# A nanobody against a Rhodobacterales DUF6950 protein

The target was a DUF6950 domain-containing protein from Rhodobacterales, possibly a single domain of it: MTRKTLGWQNRLTAYLAASATAPFRPGTLDCATFAAGAVEAMTGVDLAAEWRGRYRTLEAGRAMLAEAGFADQVDLVASLLTEVPPSMAHAGDVAVVEEGETVGLGIVQGEMIYVVTPAAGFGLVPRDRMVRAFSV

The starting binder was a 119-residue nanobody (VHH): EVQLVESGGGVVQPGGSLRLSCAASGFSIGYARLYWYRQAAGIERELIASIWFFDITNYVDSVKGRFTISRDNSENTMYLQMNSLRAEDTGLYYCAAEEPRLKGNEFYWGQGTLVTVSS

The predicted pose of the binder on its target:
Amino acid sequence: MTRKTLGWQNRLTAYLAASATAPFRPGTLDCATFAAGAVEAMTGVDLAAEWRGRYRTLEAGRAMLAEAGFADQVDLVASLLTEVPPSMAHAGDVAVVEEGETVGLGIVQGEMIYVVTPAAGFGLVPRDRMVRAFSV
Amino acid sequence: EVQLVESGGGVVQPGGSLRLSCAASGFSIGYARLYWYRQAAGIERELIASIWFFDITNYVDSVKGRFTISRDNSENTMYLQMNSLRAEDTGLYYCAAEEPRLKGNEFYWGQGTLVTVSS
Repeated sequence: MTRKTLGWQNRLTAYLAASATAPFRPGTLDCATFAAGAVEAMTGVDLAAEWRGRYRTLEAGRAMLAEAGFADQVDLVASLLTEVPPSMAHAGDVAVVEEGETVGLGIVQGEMIYVVTPAAGFGLVPRDRMVRAFSV
Repeated sequence: EVQLVESGGGVVQPGGSLRLSCAASGFSIGYARLYWYRQAAGIERELIASIWFFDITNYVDSVKGRFTISRDNSENTMYLQMNSLRAEDTGLYYCAAEEPRLKGNEFYWGQGTLVTVSS
């Protein structure tokens, strides 16, 4: 059972601030490993332990997920965390955001969702882009 | 429709001060990385200051200590306070914003405001 531990807010904030200037790199800092890193900062559990550092392209990462039986990173998160309505998402929860056919993972904080994009790395999108949410 | 509109440029003597404003519409500046660029005659635009998430700021060496970038999210406006102005600060000043997107970032430019530093 993955749960926030005492002091999680400060650890999450420190993780987000450190991520704000880090470059996008598949397997190190991408939308999935970013979300997993935030969960690890809050809980001590790395949900991406079997994937982190094991791929260097997004295509390779998707292939590893498929071999493990997951359709995508959202499917993996849904297998590990409890889904909640977007309106009930709190700080630190994992958000699924959509833009056209592109789907990403992010971390909820207030009116914002923190994301990592291929073009610029760390970014922010409005909360109303969240289509699904998972409680941490 | 996204717009960035600079204002506050003008003619000032060396050692003087100016405050540039960049009013944004069509998006919230709170979700963007923000930049000031300047362009002297015959030269490519030069990034001079940036303000990112968590109020992370950066300046080129030639303006450090003299220029201050800031923003007011409630007014949806970015500022550049320019002190101790020099003749070499003369040029067109542009604000720019980079809005993160899942597929690729969107980059927006203002029209520019002219700053002339002359005795």

The site combined a target helix, bearing L16, A17, A20 and T21, with neighbouring strands. These offered a largely hydrophobic surface, including M112, Y114 and F122 to P126, and an acidic stretch at E98 and E99. The nanobody approached with all three of its binding loops, CDR1 to CDR3. Residues are numbered sequentially along each chain, without an antibody numbering scheme.

Every structure and binding outcome described here was predicted by computation, not measured. Each round made substitutions in the parent, the best binder up to that point, and was judged against it.

## Round 1: Y31F and F54L

Y31 in CDR1 rested on target M112, L124, V125 and P126 and hydrogen-bonded to the E111 backbone. F54 in CDR2 touched target L16, A17, A20, Y114 and F122. With phenylalanine at 31 and leucine at 54, computed binding went down sharply. No reliable binding geometry emerged, so the loss could not be traced to either substitution.

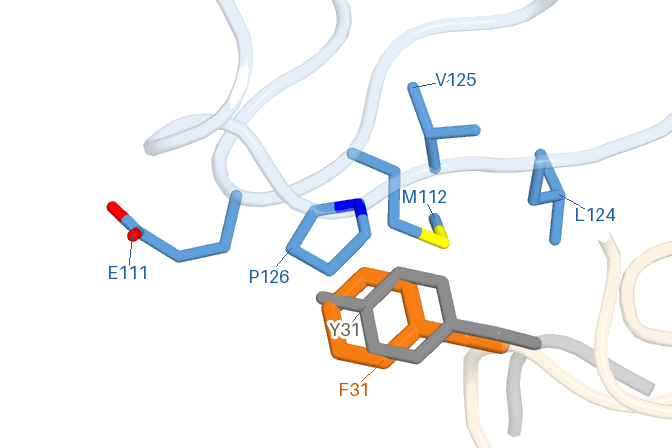
Y31F beside target E111, M112 and L124 to P126, with the old side chain gray, the new one orange and target residues blue. The close-ups each come from a single predicted structure, whose polar contacts are dashed; the description keeps to bonds found in a majority of the models.

## Round 2: G30I, Y31F and K103S

Y31F was now combined with substitutions at two marginal positions: G30 grazed target M112 and L124, and K103 in CDR3 grazed target E99 and T102. The modelled interaction got stronger, and this variant became the parent.

I30 packed against target M112 and S103 against target T102, while F31 kept the ring's packing without the hydrogen bond. Binder P100 reached target A120, and binder R101 lost both a salt bridge to target E99 and its proximity to the like-charged R129. Added packing may have helped, though no substitution could be credited alone.

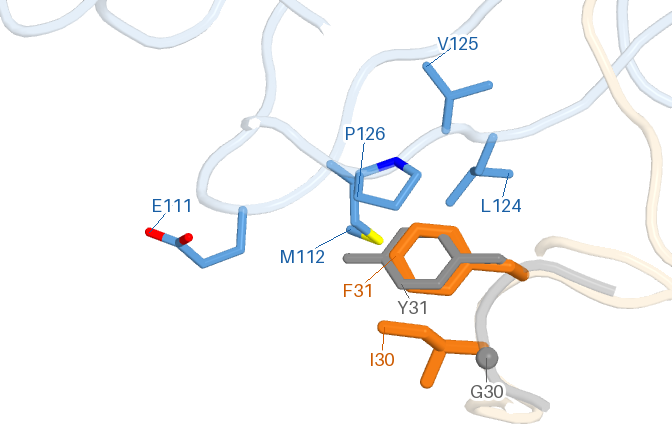
Y31F and G30I near target M112 and L124 to P126.

## Round 3: F31I

Isoleucine replaced the ring that covered target M112, L124, V125 and P126. Computed binding fell steeply, and the nanobody could not be placed with confidence. A smaller, branched side chain probably could not cover this patch as a flat ring did.

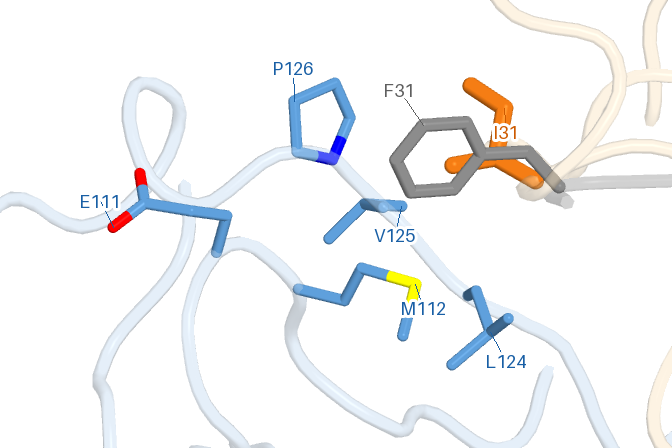
F31I with target E111, M112 and L124 to P126.

## Round 4: F31V, R101Y and L102R

The same ring became valine, alongside two CDR3 substitutions. R101 had leaned on target E99, while L102 touched target V97, E98, E99, T102 and V115 and hydrogen-bonded through its backbone to E99. The modelled interaction got much weaker, with no dependable complex. Losing the ring or putting a charge in the leucine's place could each have contributed.

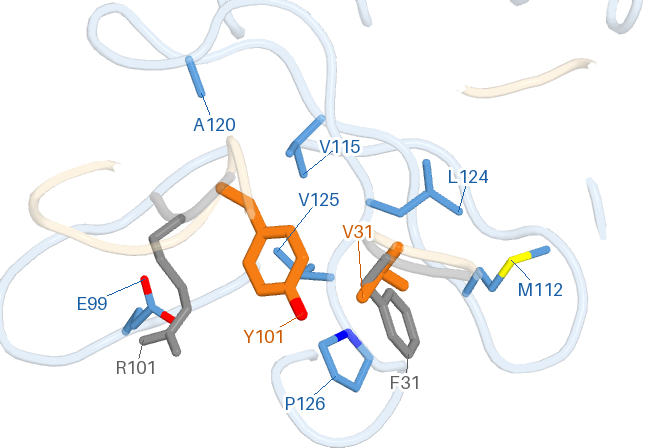
F31V and R101Y laid onto the parent's pose, near target E99, M112 and L124.

## Round 5: F31V, P100L and L102V

F31V returned with a shorter side chain at 102 and a leucine for P100, which had touched target A120 and G123. Computed binding dropped far below the parent's. The new contacts were uncertain, but shrinking two well-packed side chains at once was a plausible cause.

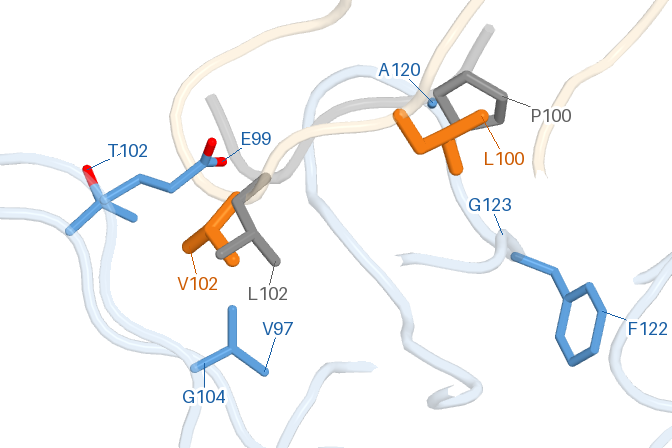
L102V and P100L among target V97, E99, T102, A120 and G123.

## Round 6: W52Q

W52 in CDR2, which lay against T21 of the target helix, became glutamine. Computed binding was essentially unchanged, and the parent was retained. Q52 packed against target A20 and hydrogen-bonded to its backbone, while the backbone of binder S103 gained a bond to target E99. These contacts may have offset the loss of the large ring.

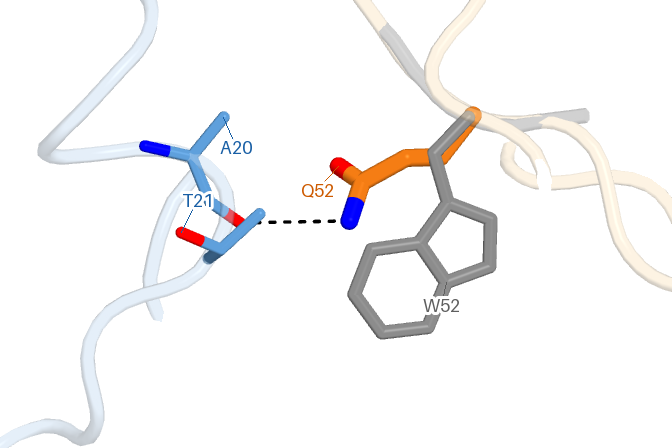
W52Q beside target A20 and T21.

## Round 7: G104W

The binder's G104, only brushing target A119 and A120, was exchanged for tryptophan. The modelled interaction weakened greatly, leaving no trustworthy pose. There may have been no room for the ring, or CDR3 may have needed glycine's backbone freedom.

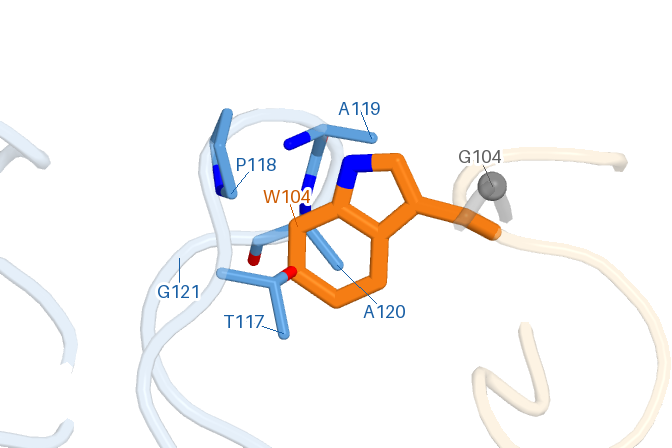
G104W superimposed on the parent's pose, beside target T117 to G121.

## Round 8: F53Q

F53 in CDR2 lay along target F122, G123 and L124. With glutamine there, computed binding went down a long way, and the arrangement of the partners became uncertain. This parent may have relied on packing that the flexible, polar side chain did not replace.

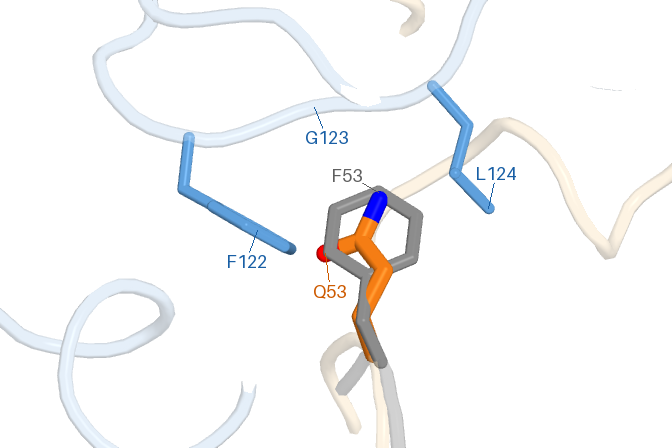
F53Q next to target F122, G123 and L124.

## Round 9: F54P, I56A and S103T

F54 spanned the target helix and target Y114 and F122, I56 touched target T21, and S103 touched target T102. Replacing all three made the modelled interaction far weaker. No reliable contacts could be read, although proline, which removed a ring contact and restricts the backbone, was a reasonable suspect.

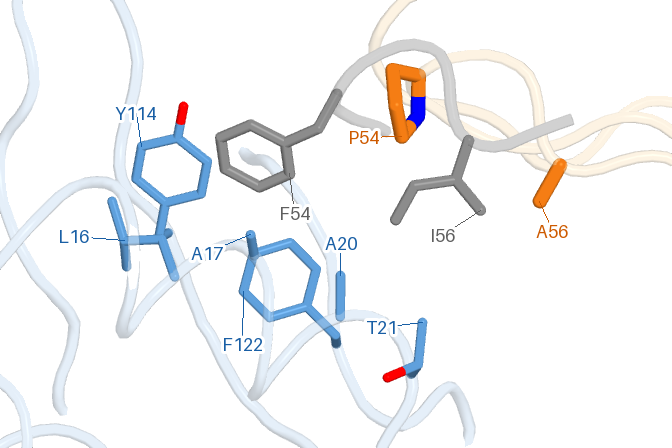
F54P and I56A facing target L16, A17, A20, T21, Y114 and F122.

## Round 10: R101K

Lysine replaced the arginine resting on target E99, preserving the positive charge. Computed binding fell heavily, and no convincing complex was predicted. That modest contact did not explain so large a loss, but charge alone was apparently insufficient.

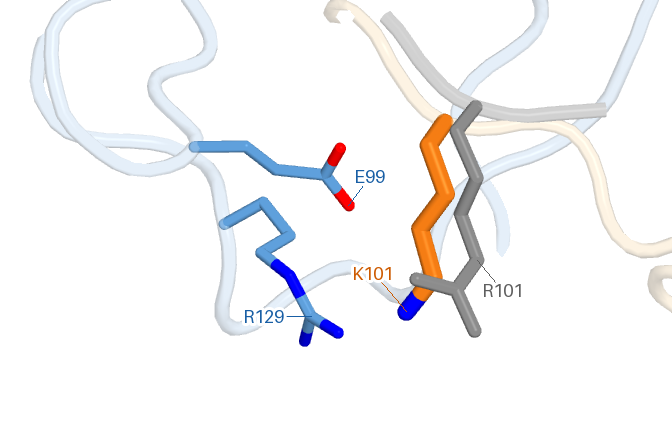
R101K with target E99 and R129.

## Round 11: R33I and N105L

R33 in CDR1 hydrogen-bonded to the target backbone at A120 and F122, and N105 in CDR3 touched the same A120. With both made aliphatic, the modelled interaction got much weaker.

L105 still touched target A120, but I33 made no consistent contact. Binder W52 also left target T21, and binder R101 came near the positive target R129. The lost hydrogen bonds were a likely, though not isolated, cause.

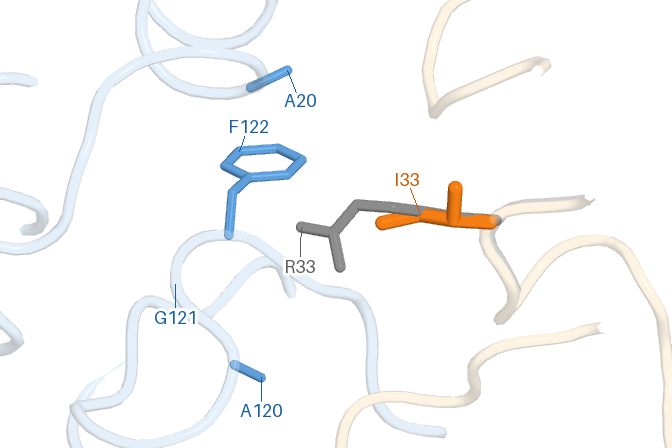
R33I near target A20 and A120 to F122.

## Round 12: I30M, F31R and R33K

Three CDR1 residues changed together: I30 on target M112, F31 on the patch around target L124, and R33 with its bonds to the target backbone. Computed binding declined sharply.

M30 and R31 kept their predecessors' partners, whereas K33 bonded to target A120 but not F122. The missing bond, or a charge lying on a hydrophobic patch, may have been responsible.

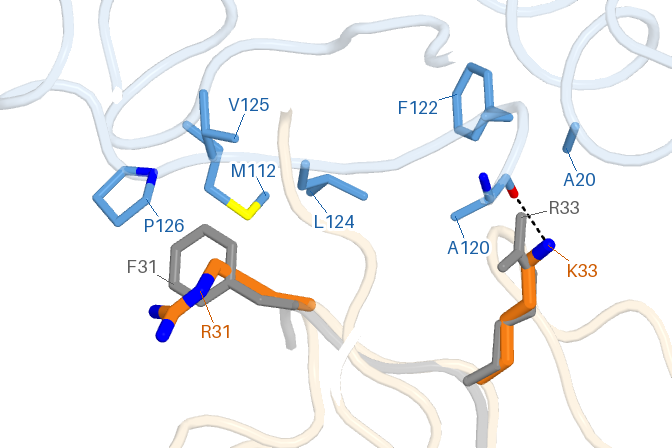
F31R and R33K with target M112, A120, F122 and L124.

## Round 13: P100F

P100, in contact with target A120 and G123, became phenylalanine. Computed binding went up, and F100 was carried forward.

The ring kept those partners and added target V115, F122, L124 and V125. Binder L102 also reached V125 and gained a backbone hydrogen bond to target T117. Broader hydrophobic burial apparently outweighed the loss of binder R33's bond to target A120 and of the packing by binder R101 and S103.

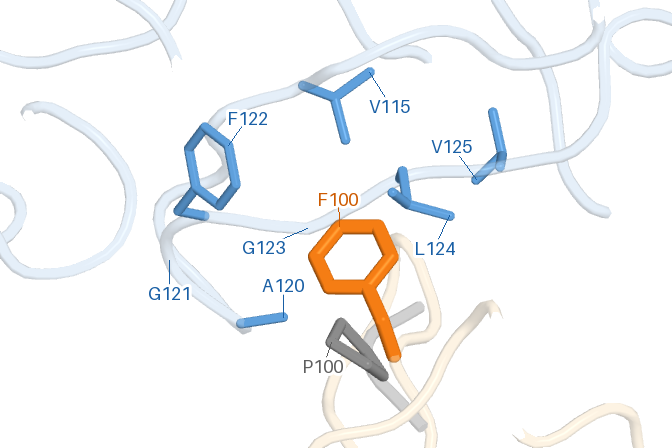
P100F among target V115 and A120 to V125.

## Round 14: I30F and I56L

Two isoleucines were replaced in the new parent, I30 on target M112 and I56 on target T21. The modelled interaction became far weaker.

F30 still met M112, but L56 only skimmed the helix. Binder W52 gained target F122, while binder R33 and F54 lost their contacts with it and binder F100 lost target L124. The altered shapes seemed to have shifted the wider interface.

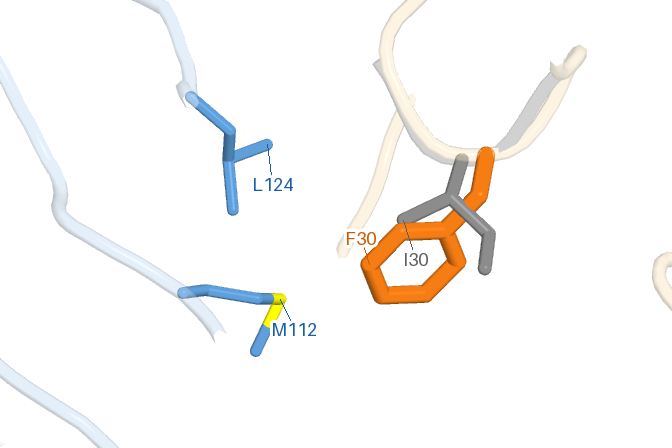
I30F beside target M112 and L124.

## Round 15: F100Q, R101D and L102I

F100 and L102 were by now extensively packed against the target strands, while R101 only grazed target E99 and A120. Substituting all three sent computed binding steeply down, with no credible pose. Possible causes included the lost ring, a negative charge near target E99 and altered branching at binder position 102.

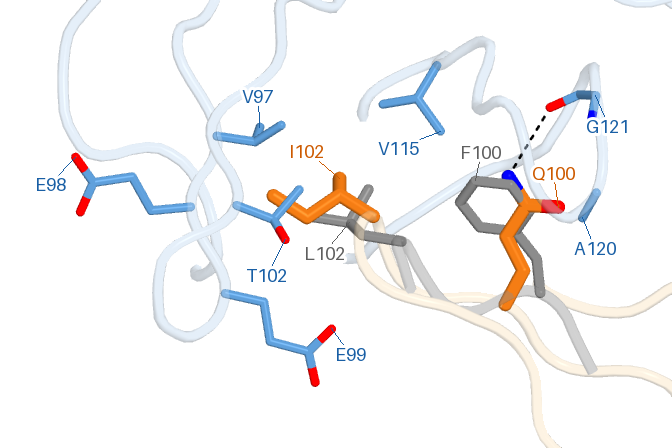
L102I and F100Q near target V97 to E99, T102, V115 and A120.

## Round 16: F31Y and F54L

F31, on the patch around target L124, regained its hydroxyl, and leucine replaced F54 against the target helix, Y114 and F122. The modelled interaction stayed about as strong, and neither substitution was kept.

Y31 packed as F31 had. L54 held target L16, A17 and Y114 but not A20 or F122. The contrast with round 1 suggested that tolerance of leucine depended on the rest of the binder.

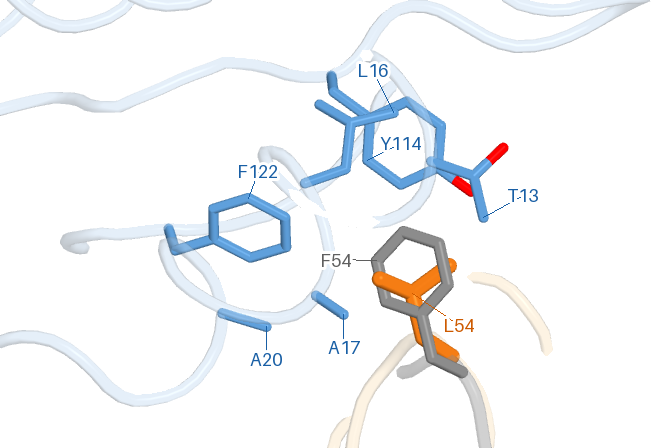
F54L with target L16, A17, A20, Y114 and F122.

## Round 17: L102Q

Binder L102 touched target V97, E98, E99, T102, V115 and V125, and its backbone bonded to E99 and T117. With glutamine in its place, computed binding went down greatly.

Q102 kept the bond to target E99, packed against E99 and T117, and bonded to the T102 backbone, but it left the valines. Binder I30 lost target M112, and binder F100 lost target L124. Polar contacts apparently could not replace hydrophobic packing here.

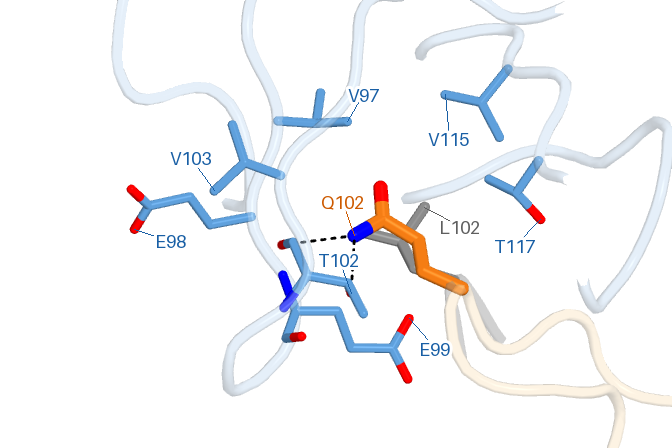
L102Q among target V97 to E99, T102, V115 and T117.

## Round 18: F31Y and F53T

Tyrosine again replaced F31 on its hydrophobic patch, and threonine replaced F53 along target F122, G123 and L124. The modelled interaction got stronger, and both substitutions were kept.

Y31 retained the ring's partners, while T53 made only glancing contact. Binder W52 now packed against target F122 and G123 and hydrogen-bonded to the A20 backbone, as binder F54 withdrew from A20 and F122. The small threonine may have let tryptophan take over the vacated surface, although F53T was never tested alone.

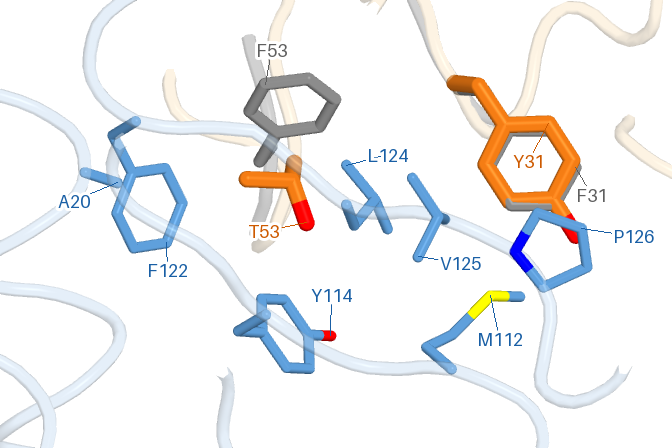
F31Y and F53T with target A20, M112, Y114, F122 and L124.

## The resulting design

The best design of the series came from round 18: EVQLVESGGGVVQPGGSLRLSCAASGFSIIYARLYWYRQAAGIERELIASIWTFDITNYVDSVKGRFTISRDNSENTMYLQMNSLRAEDTGLYYCAAEEFRLSGNEFYWGQGTLVTVSS

It differed from the start by G30I, F53T, P100F and K103S, position 31 having returned to tyrosine. Its computed binding was far stronger than the starting nanobody's, and its interface was predicted with confidence.

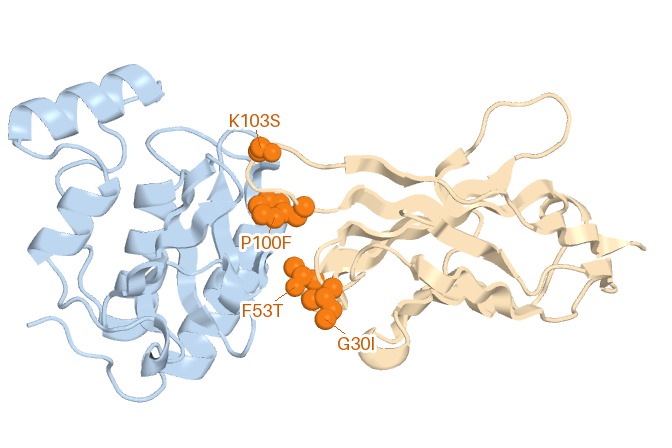
The final complex, with the target pale blue, the binder pale orange and side chains that differ from the start as orange spheres.

## What the target asked of a binder

The predictions favored hydrophobic coverage of the target strands from three binder positions: phenylalanine or tyrosine at 31, over target M112 and L124 to P126; phenylalanine at 100, reaching target V115 and F122 to V125; and leucine at 102, against target V97 and V125, with its backbone bonded to E99 and T117. Binder I30 added packing on target M112.

In CDR2, the favored arrangement put F54 and I56 against the target helix and a small T53 beside W52, which bridged helix and strand. Preferences here appeared to depend on context, since losing the ring at 53 or 54 was tolerated in one combination and costly in others.

The predictions argued against non-aromatic residues at binder position 31, a polar side chain at 102 and bulk at 104. They also favored keeping binder R33 and R101, although neither was a main contact in the final complex. R33 was only changed together with other residues, but at 101 even lysine alone greatly weakened the modelled interaction.